Target, a YCII-related domain-containing protein from Nostoc sphaeroides: MSQLFAVVVATVREYYDYKNAHPEHDLNQLAWFREQYEKGTLLCCGPFFPHDGTGLWVIQAENLEAAQAIVNSSPRVRDGMLADSARVVKWEVHIGRDRFESVNR

Starting binder, a nanobody: QVQLQESGGGLVQAGGSLRLSCTASGRTSGIYVMGWFRQAPGKDREFVAAINLKSGGTDNAGSVKGRFTISRDNAKNTVYLQMNSLKPEDTAVYYCAAVENYDGDDFNYELYWGQGTQVTVSS

In silico complex, binder last:
Amino acid sequence: MSQLFAVVVATVREYYDYKNAHPEHDLNQLAWFREQYEKGTLLCCGPFFPHDGTGLWVIQAENLEAAQAIVNSSPRVRDGMLADSARVVKWEVHIGRDRFESVNR
Amino acid sequence: QVQLQESGGGLVQAGGSLRLSCTASGRTSGIYVMGWFRQAPGKDREFVAAINLKSGGTDNAGSVKGRFTISRDNAKNTVYLQMNSLKPEDTAVYYCAAVENYDGDDFNYELYWGQGTQVTVSS
């Protein structure tokens, strides 16, 4: 049975300079997000406002080890652009999961 | 929206060369990176090359470094992939990709893909 994980992310200080010097980084990262979304392992992601390099990824995995492996496969991690403060935490949604998935207006 | 159209694929003998083109059309003002991926049958998609459209900075995958060169013609909204010294293992469908960025360095990017162009390298 798959579980939900909150991945509280922050980019490192160098991210802006790095992505401008390495055009492949954001290209690879966005391709990775789309791939994980299509597989069903990524449910949603986005930055926090006001924009300060922090954000949230919500992923599905069998357990914490599998969730960490998914996160570690991202270009953000492979290229060293995710800060040490980033955390992968099991997220037990007791109320509202179906509303998120079923809301249509 | 943005549409990407590749051209230039085909059949070539090992050691030969091909030049791929990718032209962006539609609402292109926010595109800041374009690049190429490739996918052989039964294999994962692989990054090939990328170019920053403002600075002109480029990067290539290690497997093609020294053989492939990405370049741009901003007036035509086109990027090129010059592929030299082609090998049978370069056989794949090559996809153009573009990244649009609205105002930040956060997750608010849009990724566009072309339809792909086949490159086949015979021995």

The site centers on a helical stretch of the target. Binder V33, A50 and V99, with framework F37, F47 and W113, cover target P23, E24, L27, N28, L30 and A31, while CDR3 reaches toward target V9 and P47. Numbering is sequential along each chain, not an antibody scheme.

All structures and binding changes here are computed, not measured. Each design is compared with the template, the best binder so far.

## Design 1: A50->W + G57->L

In CDR2, A50 rests against target P23 and E24, and G57 grazes P23. As long as both mutations are included, the binder is predicted to fall far below the template. No reliable complex emerges. Tryptophan may be too bulky for alanine's place, and neither mutation is kept.

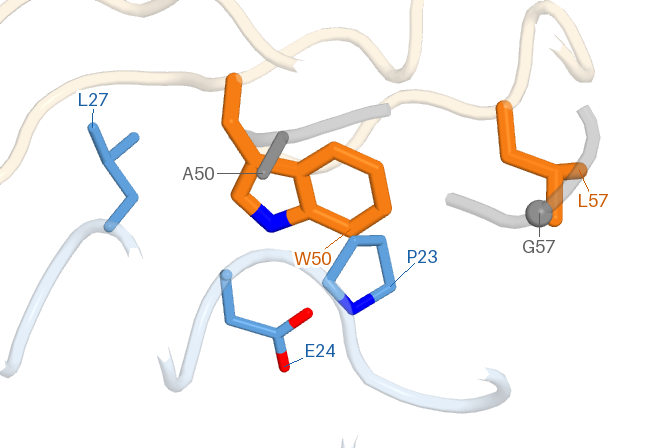
A50->W + G57->L near target P23, E24 and L27, with old side chains gray, new ones orange and target residues blue. These views use one predicted model apiece and draw its polar contacts as dashes; the discussion ignores those that don't recur across predictions.

## Design 2: T58->S + Y109->D

T58 in CDR2 brushes target P23, and Y109 in CDR3 lies against target L30. In this variant, predicted recognition is about equal to the template's. S58 stays peripheral, while D109 gives up L30 and nears the like-charged target D26. The tyrosine seems dispensable here, but the template stands.

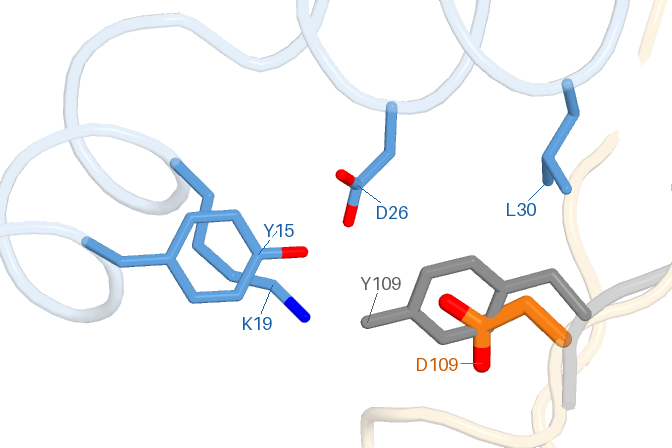
Y109->D with target Y15, K19, D26 and L30.

## Design 3: A50->V + Y109->F

A50 meets target P23 and E24, and Y109 meets L30. This form is modelled to grip far less tightly, without a dependable pose, and is dropped. Since position 109 has tolerated a more drastic change, branched valine at 50 is the likelier culprit.

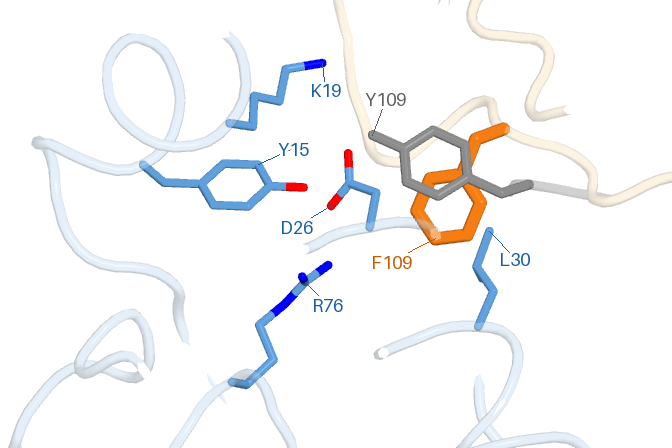
Y109->F with target Y15, K19, D26, L30 and R76.

## Design 4: V33->E + D106->F

V33 in CDR1 contacts target P23 and L27, while D106 in CDR3 skims target G53. Against the template, the pair is computed to be much worse, with no credible placement, and is discarded. Pressing a charge against nonpolar residues could be costly, though the phenylalanine may also contribute.

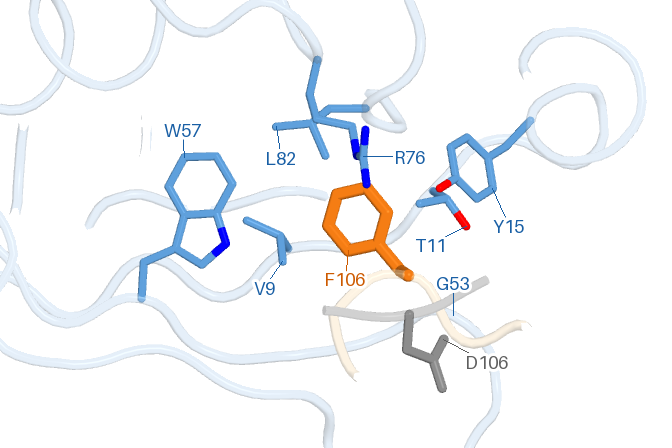
D106->F with target T11, Y15, G53 and R76.

## Design 5: S55->T + G57->K

These CDR2 residues sit at the rim, S55 just reaching target N20 and G57 just reaching P23. By prediction, the mutations appear to boost binding. T55 remains marginal, but K57 now leans on target A21, so lysine's long side chain plausibly adds useful contact. This design becomes the template.

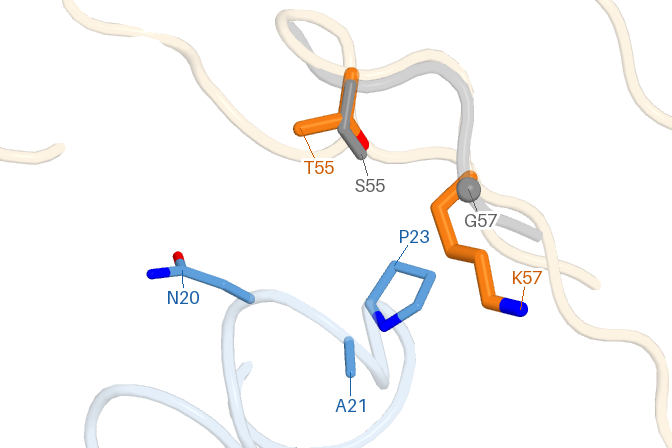
S55->T + G57->K beside target N20, A21 and P23.

## Design 6: Y32->Q + A50->P

Y32 in CDR1 hydrogen-bonds to target D26, and A50 sits against P23 and E24. With both mutations, the binder is expected to underperform the template. Q32 bonds to target K19 instead, while compact P50 retains alanine's partners. Either the lost D26 bond or proline's backbone constraint could be responsible, and neither mutation is kept.

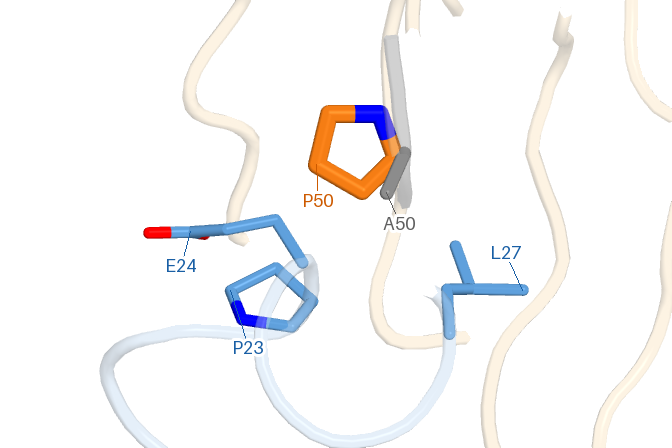
A50->P with target P23, E24 and L27.

## Design 7: N52->V + L111->F

N52 in CDR2 lightly touches target N20 and P23, and L111 in CDR3 contacts L30. In this variant, modelled recognition is poorer, so the template holds. V52 settles on P23 and F111 stays on L30. Binder Y32 and W113 gain packing, but A50 loses target E24 and Y109 loses L30, suggesting an unhelpful shift in fit.

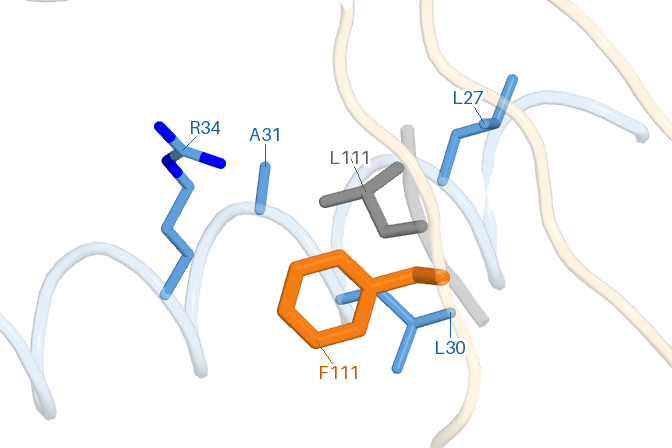
L111->F with target L27, L30, A31 and R34.

## Design 8: A97->Y + F107->L

A97, at the base of CDR3, scarcely reaches target L27. In this template, F107 lies against target Y15, H51 and G53. The mutated form is predicted to grip much less tightly, has no trustworthy pose and is dropped. Tyrosine may crowd the area around L27, but its effect cannot be separated from the leucine's.

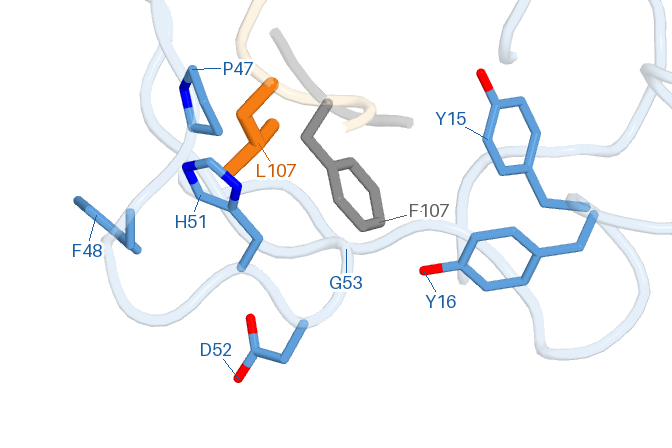
F107->L, laid onto the earlier design's pose, with target Y15, Y16, H51 and G53.

## Design 9: A50->L + F107->P

A50 faces target P23 and E24, and F107 faces Y15, H51 and G53. The computed comparison comes out far worse, with no convincing complex, and the template stays. Tryptophan, valine and leucine at 50 have all accompanied a lost pose, which suggests limited room, although each had a partner mutation.

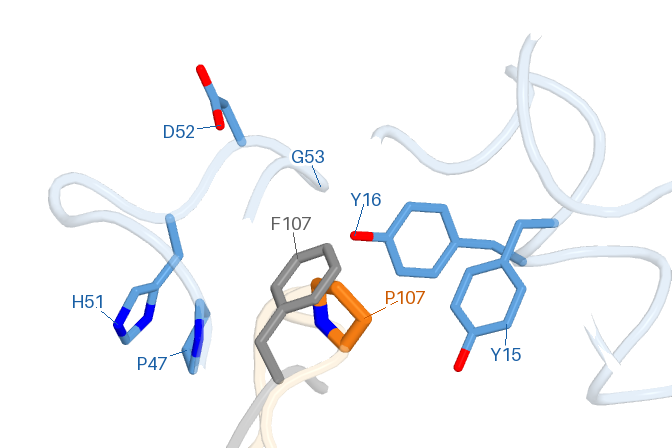
F107->P with target Y15, P47, H51 and G53.

## Design 10: A97->W + V99->N

A97 is barely within reach of target L27, while its CDR3 neighbor V99 covers L27 and L30. In the model, the pair appears to compromise binding severely, leaving no reliable pose, and is discarded. Another large ring at 97 may clash, and polar asparagine is probably a poor partner for leucines.

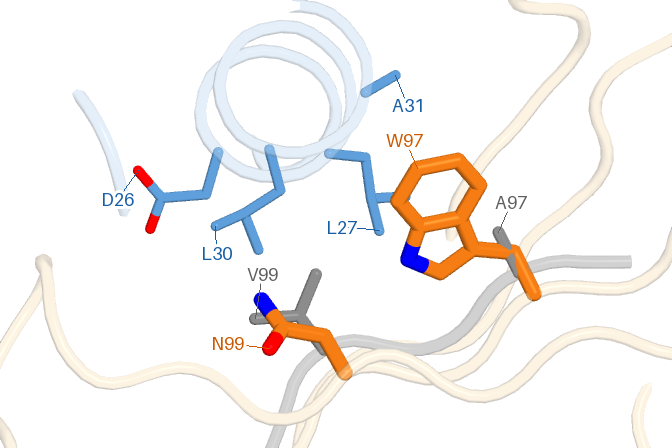
A97->W + V99->N with target D26, L27, L30 and A31.

## Design 11: D106->P + Y109->L

In this template, D106 contacts target Y16 and forms a salt bridge with K19. Y109 hydrogen-bonds to target Y15 and D26 and rests on D26 and L30. As long as both mutations are included, the binder is predicted to outbind the template.

P106 nestles against target T11, Y15, Y16 and G53, with a backbone hydrogen bond to R76, while L109 keeps the packing on D26 and L30. Binder D103 and D105 find new hydrogen bonds to target H51 and D52, respectively. Proline may hold CDR3 in a shape that repays the lost polar contacts. Both mutations enter the template.

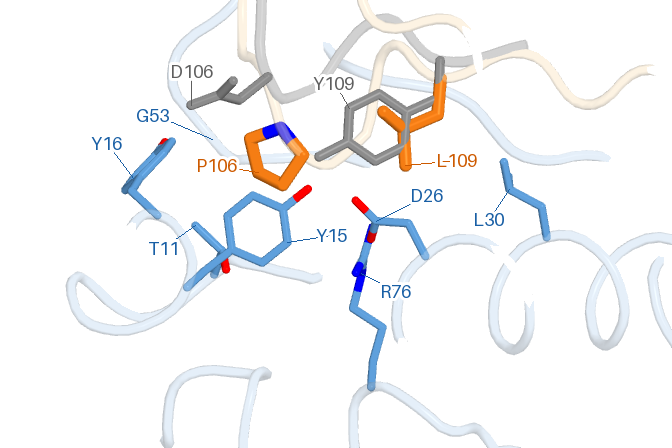
D106->P + Y109->L, the old binder laid onto the new pose, with target T11, Y15, Y16, D26, L30 and R76.

## Design 12: N52->T + D105->N

N52 skims target K19, N20 and P23. D105 in CDR3 touches target H51 and bonds to the backbone of D52 and G53. In this variant, predicted recognition roughly equals the template's. T52 hydrogen-bonds to the N20 backbone and N105 to H51, while binder P106 loses some packing. Gains and losses seem to cancel, and the template is unchanged.

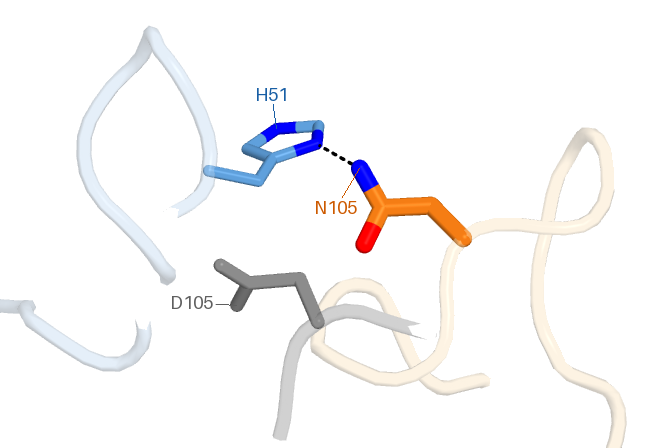
D105->N, the old binder laid onto the new pose, with target H51.

## Design 13: N101->E + F107->D

N101 in CDR3 only grazes target K19, while F107 now sits among target V9, A10, T11, P47, G53, T54 and L82. This form is modelled to grip more tightly.

E101 forms a salt bridge with K19. D107 leaves the largely nonpolar patch, lies against target Y16 and H51, and hydrogen-bonds to Y16 and the G53 backbone. Binder N52 and P106 also gain hydrogen bonds to target N20 and K19. This polar network apparently outweighs the ring's packing, though neither mutation can be credited alone. Both are carried forward.

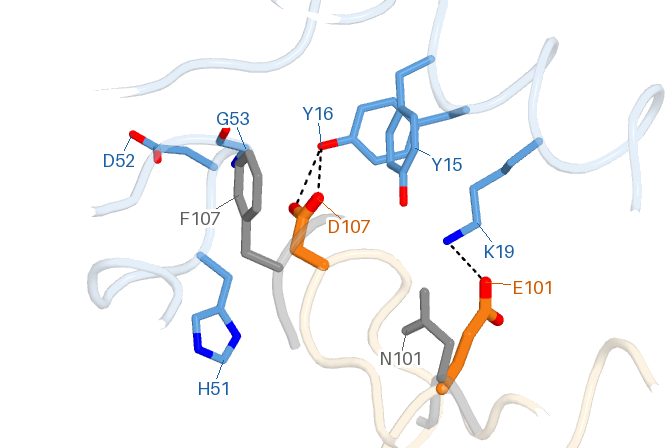
N101->E + F107->D, the old binder laid onto the new pose, with target Y16, K19, H51 and G53.

## Design 14: D59->L + D107->P

D59 in CDR2 touches target P23 and the like-charged E24, and D107 bonds to target Y16 and G53. Relative to the template, the computed result is worse. L59 removes the charge conflict, but P107 merely rests on Y16 and K19, and binder D105 loses target H51. The missing hydrogen bonds probably matter more than the relief, and the pair is dropped.

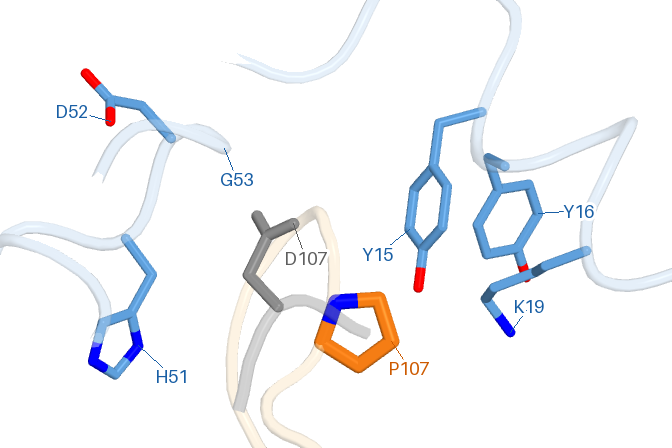
D107->P with target Y16, K19, H51 and G53.

## Design 15: K57->V + E110->M

K57 leans on target A21, and E110 in CDR3 hardly touches L30. By prediction, the mutations appear neutral. V57 contacts target P23 instead, and M110 remains peripheral. Position 57 may therefore benefit from modest packing rather than positive charge. The template keeps its lysine and glutamate.

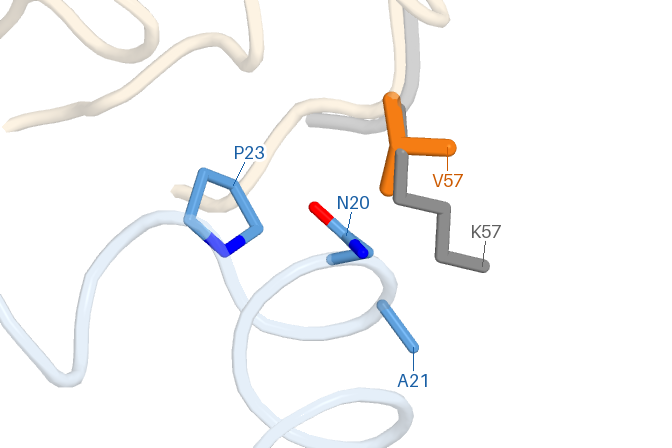
K57->V with target N20, A21 and P23.

## Design 16: D105->L + P106->I

D105 hydrogen-bonds to target H51, while P106 touches target Y16 and bonds through its backbone to K19. With both mutations, the binder is expected to trail the template, which stays. L105 and I106 offer only packing, on H51 and on Y15 and Y16. Binder D107 also loses its hold on Y16 and H51, suggesting that these loop residues work together.

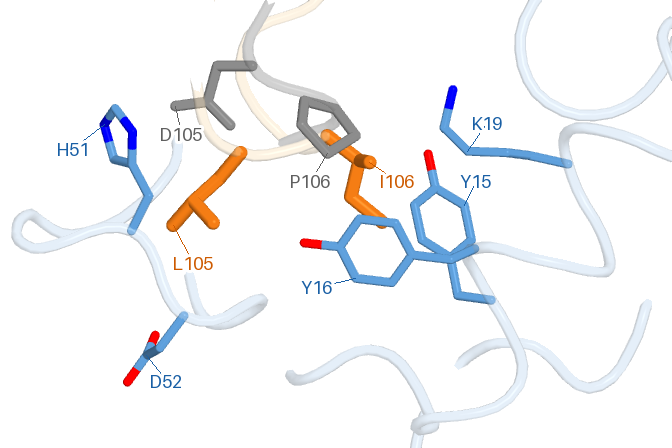
D105->L + P106->I with target Y15, Y16, K19 and H51.

## Design 17: D107->F + L109->D

D107 engages target Y16, H51 and G53, and L109 covers target D26 and L30. In this variant, predicted recognition is poorer, and neither mutation is kept. F107 returns to the patch around V9 and P47. D109 forms a salt bridge with K19 but sits near the acidic D26. Aspartate was tolerated at 109 earlier, so disruption of the polar network around 107 may be the larger cost.

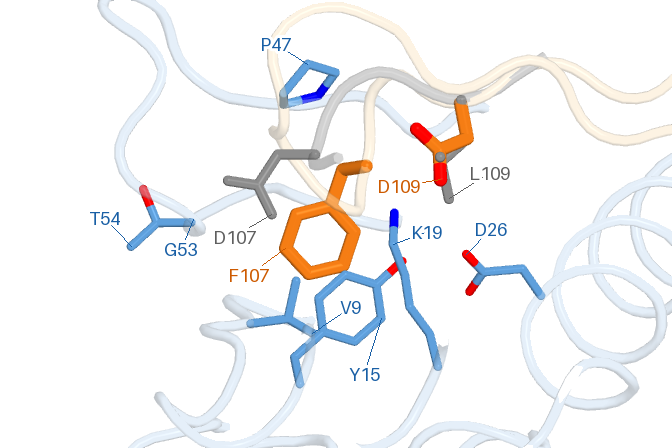
D107->F + L109->D, the old binder laid onto the new pose, with target V9, K19, D26, P47 and G53.

## Design 18: D59->V + N108->D

D59 contacts target P23 and E24, and N108 in CDR3 contacts target H51. This form is modelled to grip about as tightly as the template, which stands. Both new residues keep the same partners. Removing the like charge near E24 brings no evident gain, so that repulsion may be minor.

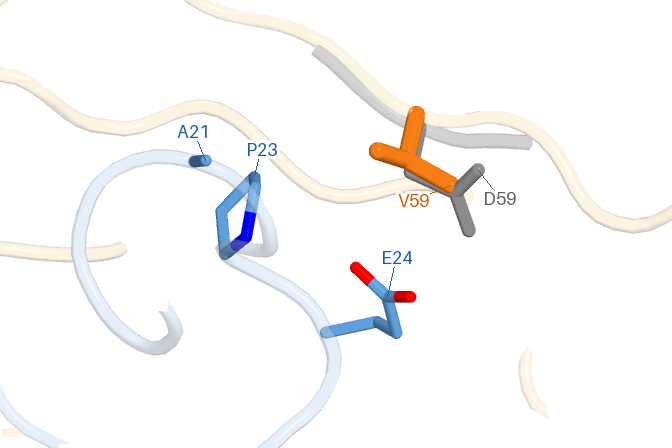
D59->V with target A21, P23 and E24.

## What the target wants

Design 13 is the best overall. It carries S55->T + G57->K + N101->E + D106->P + F107->D + Y109->L and is predicted to bind far better than the start, with a confidently modelled interface.

Final binder: QVQLQESGGGLVQAGGSLRLSCTASGRTSGIYVMGWFRQAPGKDREFVAAINLKTGKTDNAGSVKGRFTISRDNAKNTVYLQMNSLKPEDTAVYYCAAVEEYDGDPDNLELYWGQGTQVTVSS

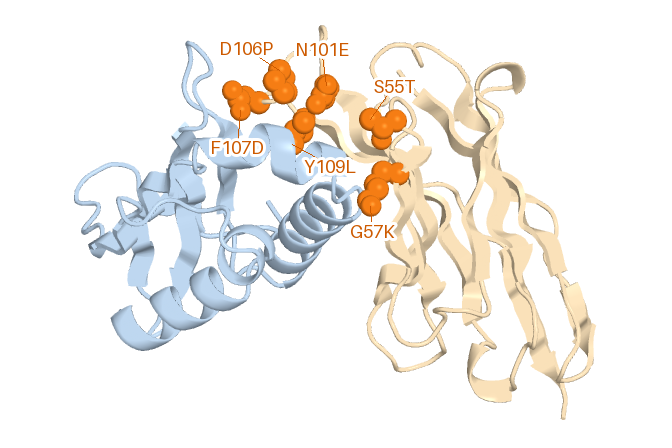
The final complex, with the target pale blue, the binder pale orange and side chains that differ from the start as orange spheres.

Because mutations came in pairs, preferences at single positions are inferences. The predictions favor a nonpolar core over target P23, L27, L30 and A31, supplied by binder V33, F37, V99, L109, L111 and W113, with small alanines at 50 and 97. Alongside it, they favor binder Y32 bonding to target D26 and modest packing from position 57.

In CDR3, they favor glutamate at 101 opposite target K19, a hydrogen-bonding side chain at 105 for H51, proline at 106 against Y16, and aspartate at 107 for Y16 and the G53 backbone. They disfavor bulk at 50 or 97, charged or polar replacements at 33 or 99, and trading the hydrogen bonds of positions 105 to 107 for nonpolar packing alone.